The target was a bacterial four-helix bundle protein.

Target sequence: MKRVYELDVYKLAESLSDMIWHDFDKWNKKVQYTVGYQIIRSSDSIAANIAEGYGRYTPADRKKFYLYSRGSLEETKTWLRKLIRRNVLSESTAKEYKTIIDKLGPKLNAFINSTKA

Starting nanobody, numbered sequentially along the chain: QVQLAESGGGLVQAGGSLRLSCAASGRTYSVYHEGWFRQAPGKERDFVAGINIKYNVTYYADSVKGRFTITRDNYKNTLYLQMDSLKPEDTAVYYCKGSFTDVSGGGKFDVWGQGTLVTVSS

All structures and binding effects described here were computed, not measured, and remain predictions however reasonable they look.

## Variant 1

p.Tyr59Met/p.Lys97Asn/p.Lys108Trp was predicted to bind far more weakly than the starting nanobody, which remained the current lead. No reliable pose emerged. Tyr59 in CDR2 had lain against the target's Met19, Glu96, Thr99 and Ile100, while Lys97 and Lys108 in CDR3 had formed salt bridges with its Glu96 and Asp25, respectively. Removing an aromatic ring and both charges at once may have left too little to anchor the binder.

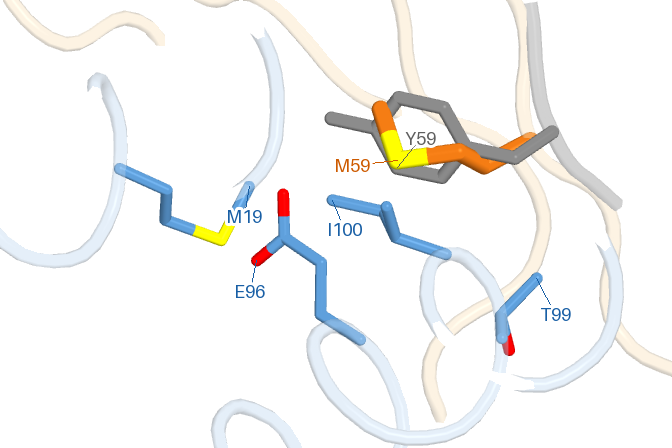
p.Tyr59Met laid onto the earlier pose by target Met19, Glu96, Thr99 and Ile100, with the old side chain gray, the new one orange and target residues blue. Each close-up shows one of several predicted models, with close polar atoms joined by dashes; the text counts only contacts that most of the models share.

## Variant 2

p.Gly105Asn/p.Lys108Asn, both in CDR3, was predicted to improve binding and became the current lead. Asn108 kept the lysine's packing against target His22 and Asp25, but exchanged the Asp25 salt bridge for hydrogen bonds, including a backbone one. A short, neutral amide may suit this spot better than a long, flexible cation. Position 105 made no lasting contact before or after, though an indirect contribution could not be excluded.

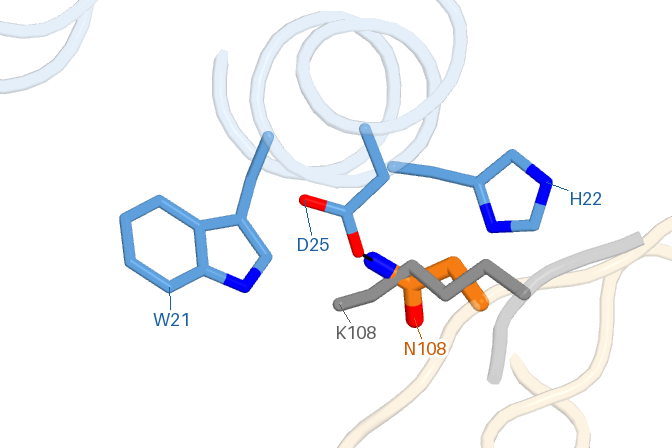
p.Lys108Asn with target Trp21, His22 and Asp25.

## Variant 3

p.Asn52Thr/p.Asp110Asn left predicted binding essentially unchanged and was not kept. In CDR2, Thr52 hydrogen-bonded to target Ser15, whereas the asparagine had bonded to Asp18. In CDR3, Asn110 merely rested against target Lys26, without the aspartate's salt bridge to it or hydrogen bond to His22. A new backbone hydrogen bond between binder Phe100 and His22 may have compensated.

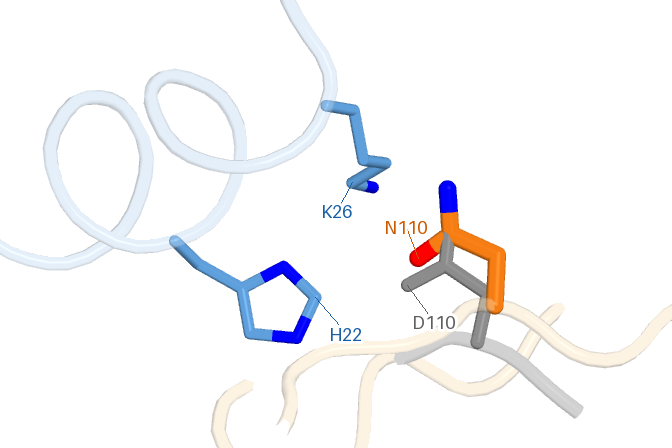
p.Asp110Asn with target His22 and Lys26.

## Variant 4

The calculation strongly disfavored p.Ser99Ile/p.Phe109Tyr/p.Asp110Asn, all in CDR3. Ile99 lay against target His22 as the serine had, Tyr109 lost the phenylalanine's faint contact with His22, and Asn110 only grazed target Lys26. Since Asn110 had been tolerated in variant 3, the branched isoleucine or the combination may have distorted the loop.

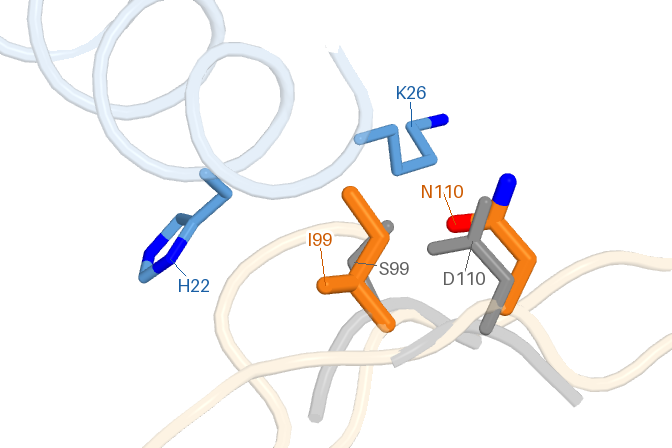
p.Asp110Asn and p.Ser99Ile with target His22 and Lys26.

## Variant 5

p.Tyr59Phe/p.Phe100Trp brought no clear predicted gain or loss, and the current lead stood. Without the hydroxyl, Phe59 could not hydrogen-bond to target Glu96, but its ring settled among Leu12, Ser15, Thr99, Ile100 and Lys103. This suggested that the ring mattered more than the hydroxyl on this partly hydrophobic patch. Trp100 in CDR3 turned a marginal contact with target His22 into a backbone hydrogen bond.

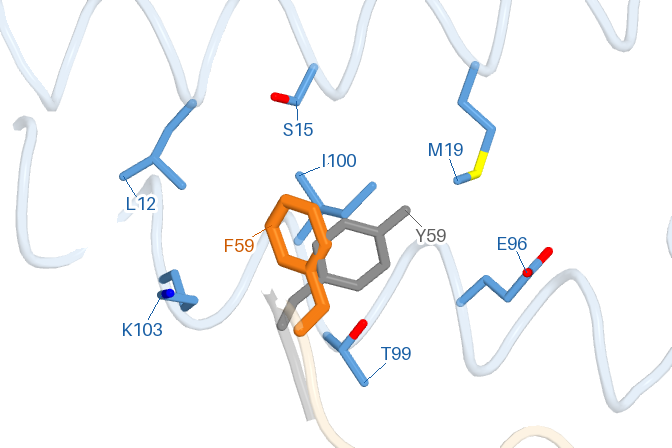
p.Tyr59Phe with target Leu12, Ser15, Met19, Glu96, Thr99, Ile100 and Lys103.

## Variant 6

p.Asn52Asp/p.Ser99Arg was predicted to stabilize the complex and took over as the current lead. Ser99 had touched only target His22, whereas Arg99 also lay along Met19 and formed salt bridges with Asp23 and Glu96. Asp52 hydrogen-bonded to target Ser15 instead of Asp18, and binder Tyr59 moved its hydrogen bond from Glu96 to Ser15. The new contacts apparently outweighed the like charges now close together, Asp52 with target Asp18 and Arg99 with target Lys26. Neither replacement was tried alone.

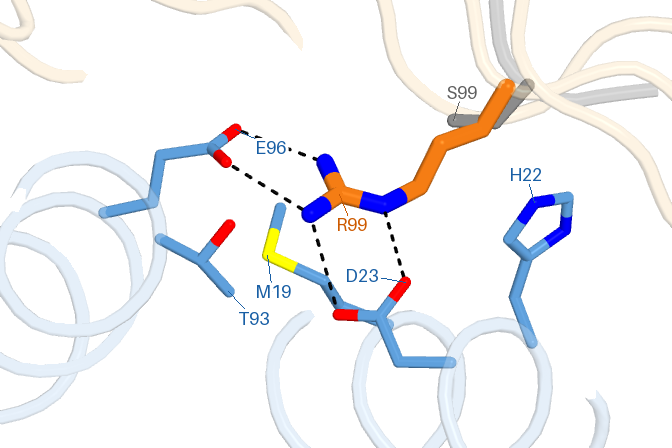
p.Ser99Arg with target Met19, His22, Asp23, Thr93 and Glu96.

## Variant 7

A large predicted loss followed p.Tyr55Val/p.Arg99Tyr/p.Asp110Glu. In CDR2, Val55 gave up the tyrosine's packing and hydrogen bond with target Glu14 and sat by Asp8, Lys11 and Leu12. Tyr99 still touched target Met19 and His22 but could form no salt bridges, while Glu110 preserved the aspartate's bonds to His22 and Lys26. Binder Thr58 also lost its backbone hydrogen bond to target Lys103, hinting that CDR2 had shifted.

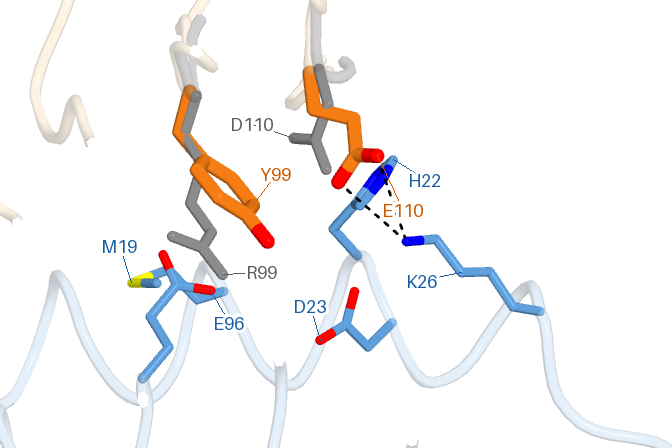
p.Arg99Tyr and p.Asp110Glu with target Met19, His22, Asp23, Lys26 and Glu96, the old binder laid onto the new pose.

## Variant 8

p.Tyr55Asp/p.Lys97Val/p.Phe109Glu was predicted to impair binding severely, and its docking was too uncertain to read. Asp55 put a negative charge where tyrosine had bonded to target Glu14, and Val97 removed the lysine that paired with target Glu96. Glu109 added more acid at a position that had only brushed target His22. Charge mismatch with this acid-rich surface was a plausible cause.

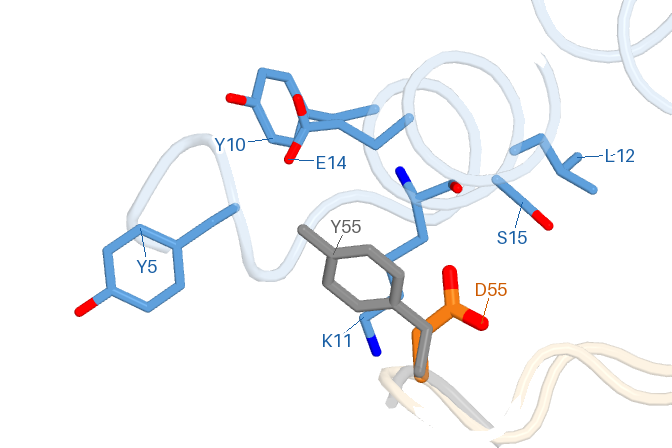
p.Tyr55Asp laid onto the earlier pose by target Lys11, Leu12, Glu14 and Ser15.

## Variant 9

p.Tyr55His/p.Arg99Gln was predicted to bind about as tightly as the current lead and was not adopted. His55, another polar ring, reproduced the tyrosine's packing against target Lys11 and Glu14 and its hydrogen bond to Glu14. Gln99 touched only target His22, so the arginine's salt bridges were evidently not indispensable. Relief of the repulsion from target Lys26, or new packing of binder Tyr59 against Leu12 and Lys103, may have offset their loss.

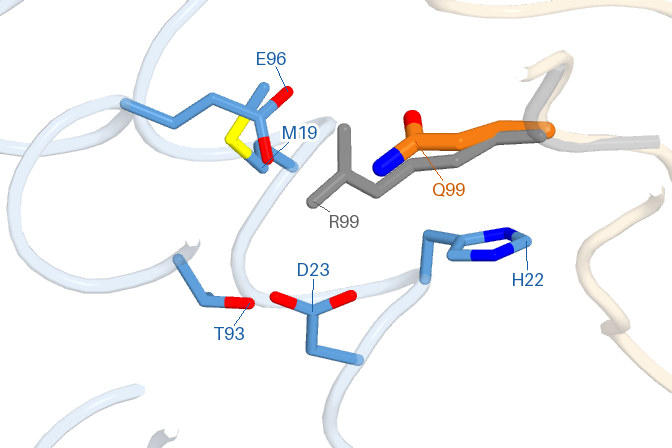
p.Arg99Gln with target Met19, His22, Asp23, Thr93 and Glu96.

## Variant 10

The calculation was indifferent to p.Asp52Glu/p.Phe109Ile, so the current lead was retained. The longer Glu52 still touched target Ser15 but lost the hydrogen bond to it, along with the unfavorable approach to Asp18. Ile109 gained a backbone hydrogen bond with target His22, which the phenylalanine had hardly reached. These small changes seemed to cancel.

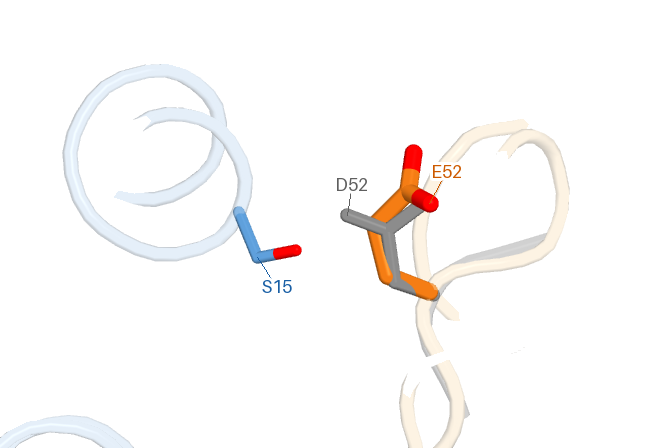
p.Asp52Glu with target Ser15.

## Variant 11

p.Tyr32Asn/p.His33Phe/p.Arg99Lys was predicted to bind more weakly and was set aside. In CDR1, Asn32 hydrogen-bonded to target His22, where the tyrosine had no stable contact in the current lead. Phe33 lay against target Asp18 and Met19 but lacked the histidine's hydrogen bond to the Ser15 backbone. Lys99 kept the salt bridge to target Asp23 and lost that to Glu96, so it may have paid for proximity to Lys26 with less in return than arginine.

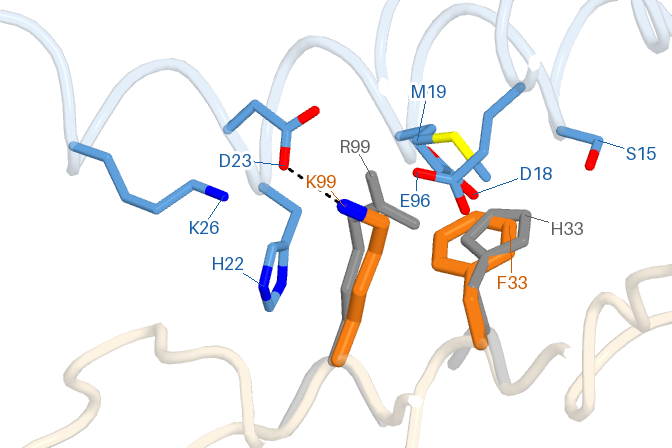
p.Arg99Lys and p.His33Phe with target Ser15, Asp18, Met19, His22, Asp23, Lys26 and Glu96.

## Variant 12

p.Arg99His/p.Phe109Tyr was predicted to destabilize the complex. His99 remained against target Met19 and His22 without the salt bridges, and Tyr109 gained a backbone hydrogen bond with His22. Binder His33 lost its bond to the target's Ser15 backbone. Given that neutral glutamine had been tolerated at 99, the ring's shape or the accompanying Tyr109 may have mattered as much as the missing charge.

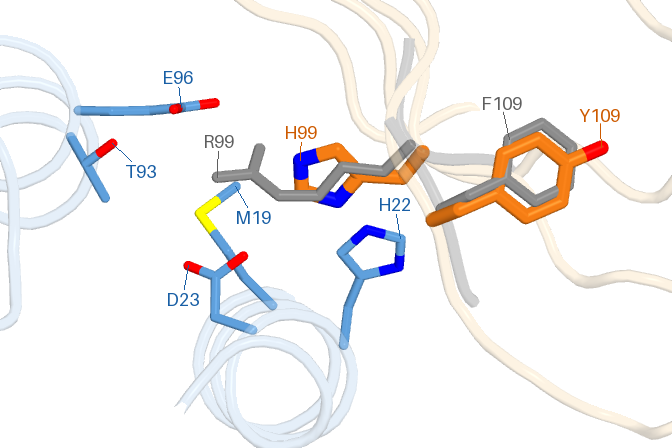
p.Arg99His and p.Phe109Tyr with target Met19, His22, Asp23, Thr93 and Glu96.

## Variant 13

p.Tyr32Asn/p.His33Phe/p.Phe100Tyr was predicted to bind more tightly and became the current lead. Asn32 again bonded to target His22, and Phe33 traded the histidine's Ser15 contacts for a hydrophobic seat on Met19 and Ile100. In the framework, Glu44 gained a salt bridge and Arg45 a backbone hydrogen bond, both with target Lys95.

Variant 11 had carried the same CDR1 replacements, so the difference lay in keeping Arg99, adding Tyr100, or both. Tyr100 scarcely touched target His22, like the phenylalanine before it, and any benefit from it was probably indirect.

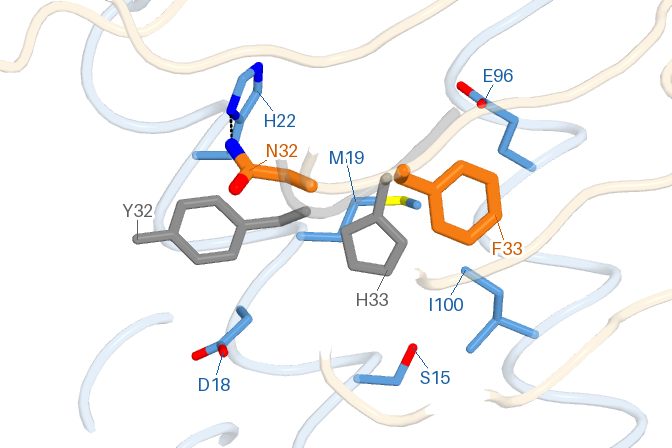
p.His33Phe and p.Tyr32Asn with target Ser15, Asp18, Met19, His22, Glu96 and Ile100.

## Variant 14

With p.Phe33Trp/p.Asp52Glu/p.Lys97Leu, the predicted loss was large. The bulkier Trp33 kept target Met19 but touched Glu96 in place of Ile100. Glu52 left target Ser15 and sat near the like-charged Asp18, and Leu97 gave up the salt bridge with Glu96. The bonds from binder Asn32, Glu44 and Arg45 also disappeared. Glu52 had been tolerated in variant 10, which cast more suspicion on the other replacements.

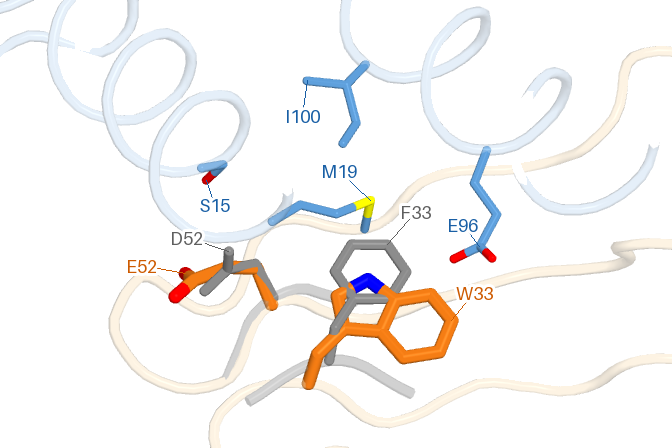
p.Phe33Trp and p.Asp52Glu with target Ser15, Met19, Glu96 and Ile100.

## Variant 15

p.Tyr59Gly/p.Asp110Gly was heavily disfavored by the calculation, which found no dependable binding mode. Glycine removed the ring that had covered target Leu12, Ile100 and Lys103, and the carboxylate that had bonded to His22 and Lys26. Because variant 3 had managed without that carboxylate, the missing ring seemed the likelier cause, although glycine could also have loosened either loop.

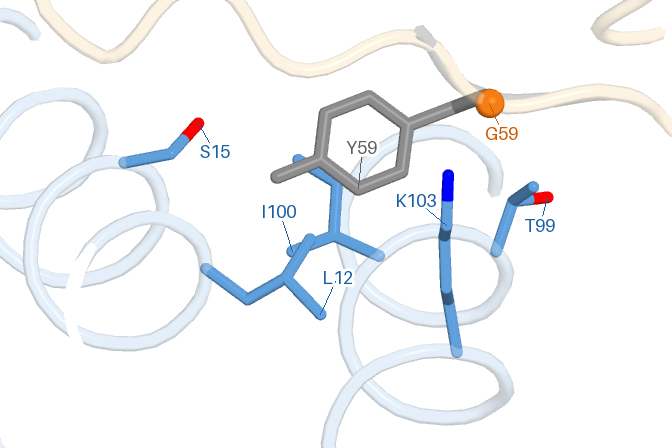
p.Tyr59Gly laid onto the earlier pose by target Leu12, Ser15, Thr99, Ile100 and Lys103.

## Variant 16

p.Phe33Val/p.Tyr55Arg/p.Tyr59Leu was predicted to destabilize the complex greatly and could not be placed with confidence. All the replaced residues were aromatic. Phe33 had covered target Met19 and Ile100, Tyr55 had lain along Glu14, Ser15 and Asp18, and Tyr59 had spanned Leu12, Ile100 and Lys103. Smaller aliphatic groups and a flexible arginine probably could not reproduce those broad, flat contacts, even with acidic partners near the arginine.

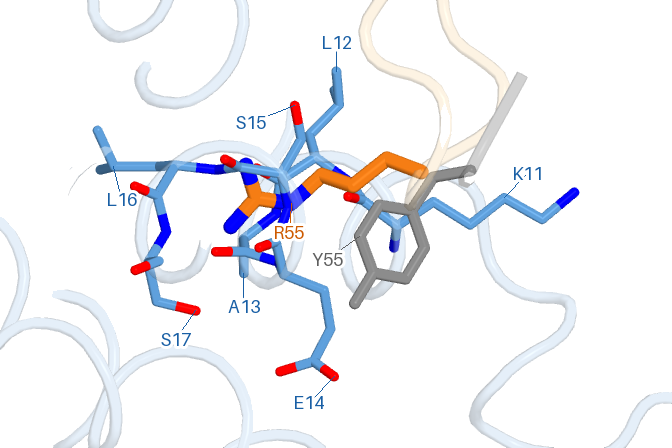
p.Tyr55Arg laid onto the earlier pose by target Lys11, Leu12, Glu14 and Ser15.

## Variant 17

Weaker binding was predicted for p.Phe33Val/p.Thr58Glu. Val33 still touched target Met19 but no longer reached Ile100. Glu58 in CDR2 kept the backbone hydrogen bond with target Lys103 without adding a salt bridge. Binder Asn32 lost its bond to target His22, and Glu44 and Arg45 lost theirs to Lys95, so an underfilled site at 33 may have let the binder shift.

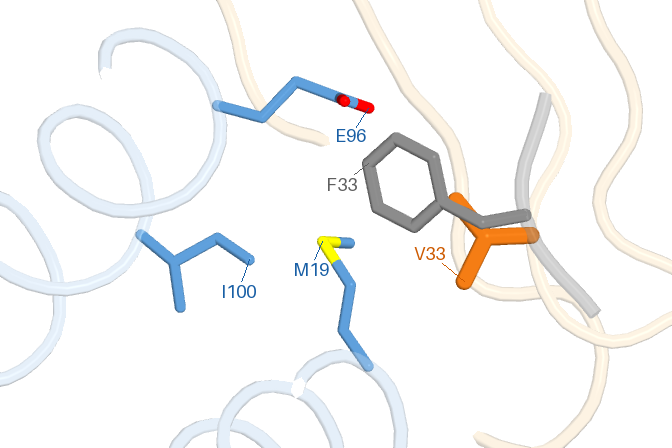
p.Phe33Val with target Met19, Glu96 and Ile100.

## Variant 18

p.Thr58Arg/p.Asn108Gly was predicted to impair binding. Arg58 also preserved the backbone bond with target Lys103, as suited a contact that needs no particular side chain. Gly108 lost the asparagine's hydrogen bond to target Asp25 and most of its contact with His22, the more visible explanation for the outcome. The bonds from binder Asn32, Glu44 and Arg45 were again absent.

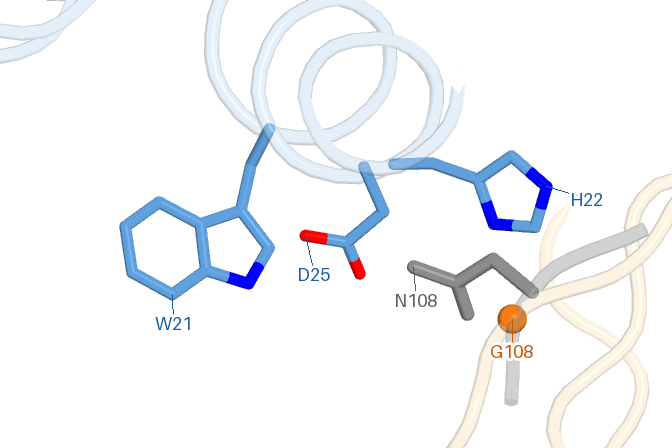
p.Asn108Gly with target Trp21, His22 and Asp25.

## Variant 19

p.Arg99Tyr/p.Tyr100Phe gave a predicted loss, leaving the current lead in place. Tyr99 lay against target His22 and hydrogen-bonded to Glu96, but lacked the arginine's salt bridges and Met19 packing. Phe100 stayed at the fringe of His22, and binder Asn32, Glu44 and Arg45 once more lost their bonds. As in variant 11, Arg99 and Tyr100 were both absent, so their contributions could not be separated.

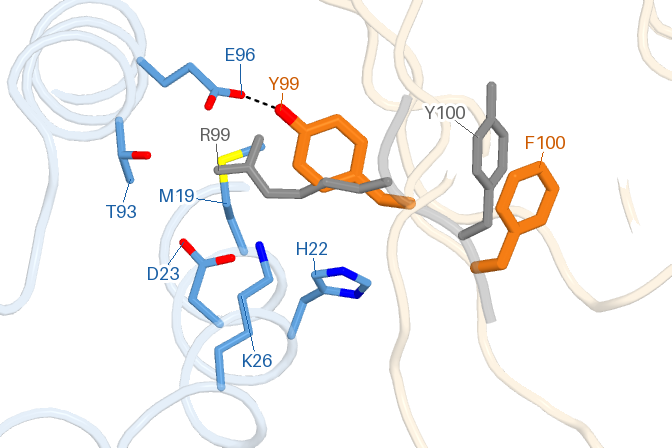
p.Arg99Tyr and p.Tyr100Phe with target Met19, His22, Asp23, Lys26, Thr93 and Glu96.

## The final design and what the target favored

Variant 13 was the best design overall, with a confidently modelled interface and far tighter predicted binding than the start. It carried p.Tyr32Asn/p.His33Phe/p.Asn52Asp/p.Ser99Arg/p.Phe100Tyr/p.Gly105Asn/p.Lys108Asn.

Final sequence: QVQLAESGGGLVQAGGSLRLSCAASGRTYSVNFEGWFRQAPGKERDFVAGIDIKYNVTYYADSVKGRFTITRDNYKNTLYLQMDSLKPEDTAVYYCKGRYTDVSNGGNFDVWGQGTLVTVSS

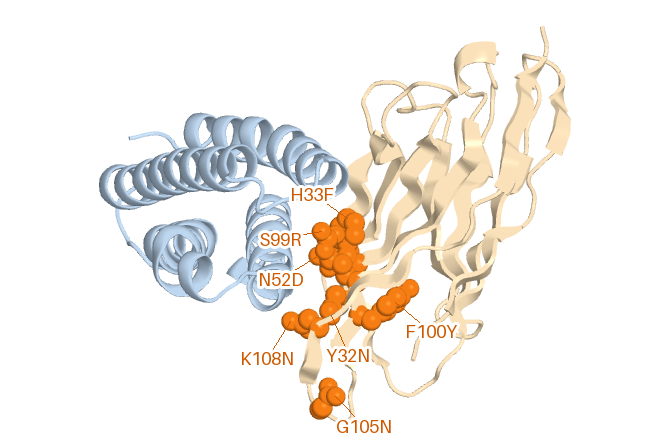
The final complex, with the target pale blue, the binder pale orange and side chains that differ from the start as orange spheres.

Although replacements were always tried in combination, the predictions favored rings in CDR1 and CDR2. These were phenylalanine at binder position 33 over target Met19 and Ile100, tyrosine or histidine at 55 beside Glu14, and tyrosine or phenylalanine at 59 against Leu12, Ile100 and Lys103.

Around the target's His22 and its acidic residues, they favored polar side chains. Binder Lys97 paired with Glu96 and Arg99 with Asp23 and Glu96, though glutamine was tolerated at 99. Asn32 bonded to His22 and Asn108 to Asp25. Positions 52 and 110 were more forgiving, with aspartates bonding to target Ser15 and Lys26, respectively. Framework residues 44 to 47 completed the interface around target Lys95.

The calculation disfavored every variant that lost the ring at 55 or 59, replaced Lys97, resized Phe33, put a ring or isoleucine at 99, or introduced glycine at a contact position.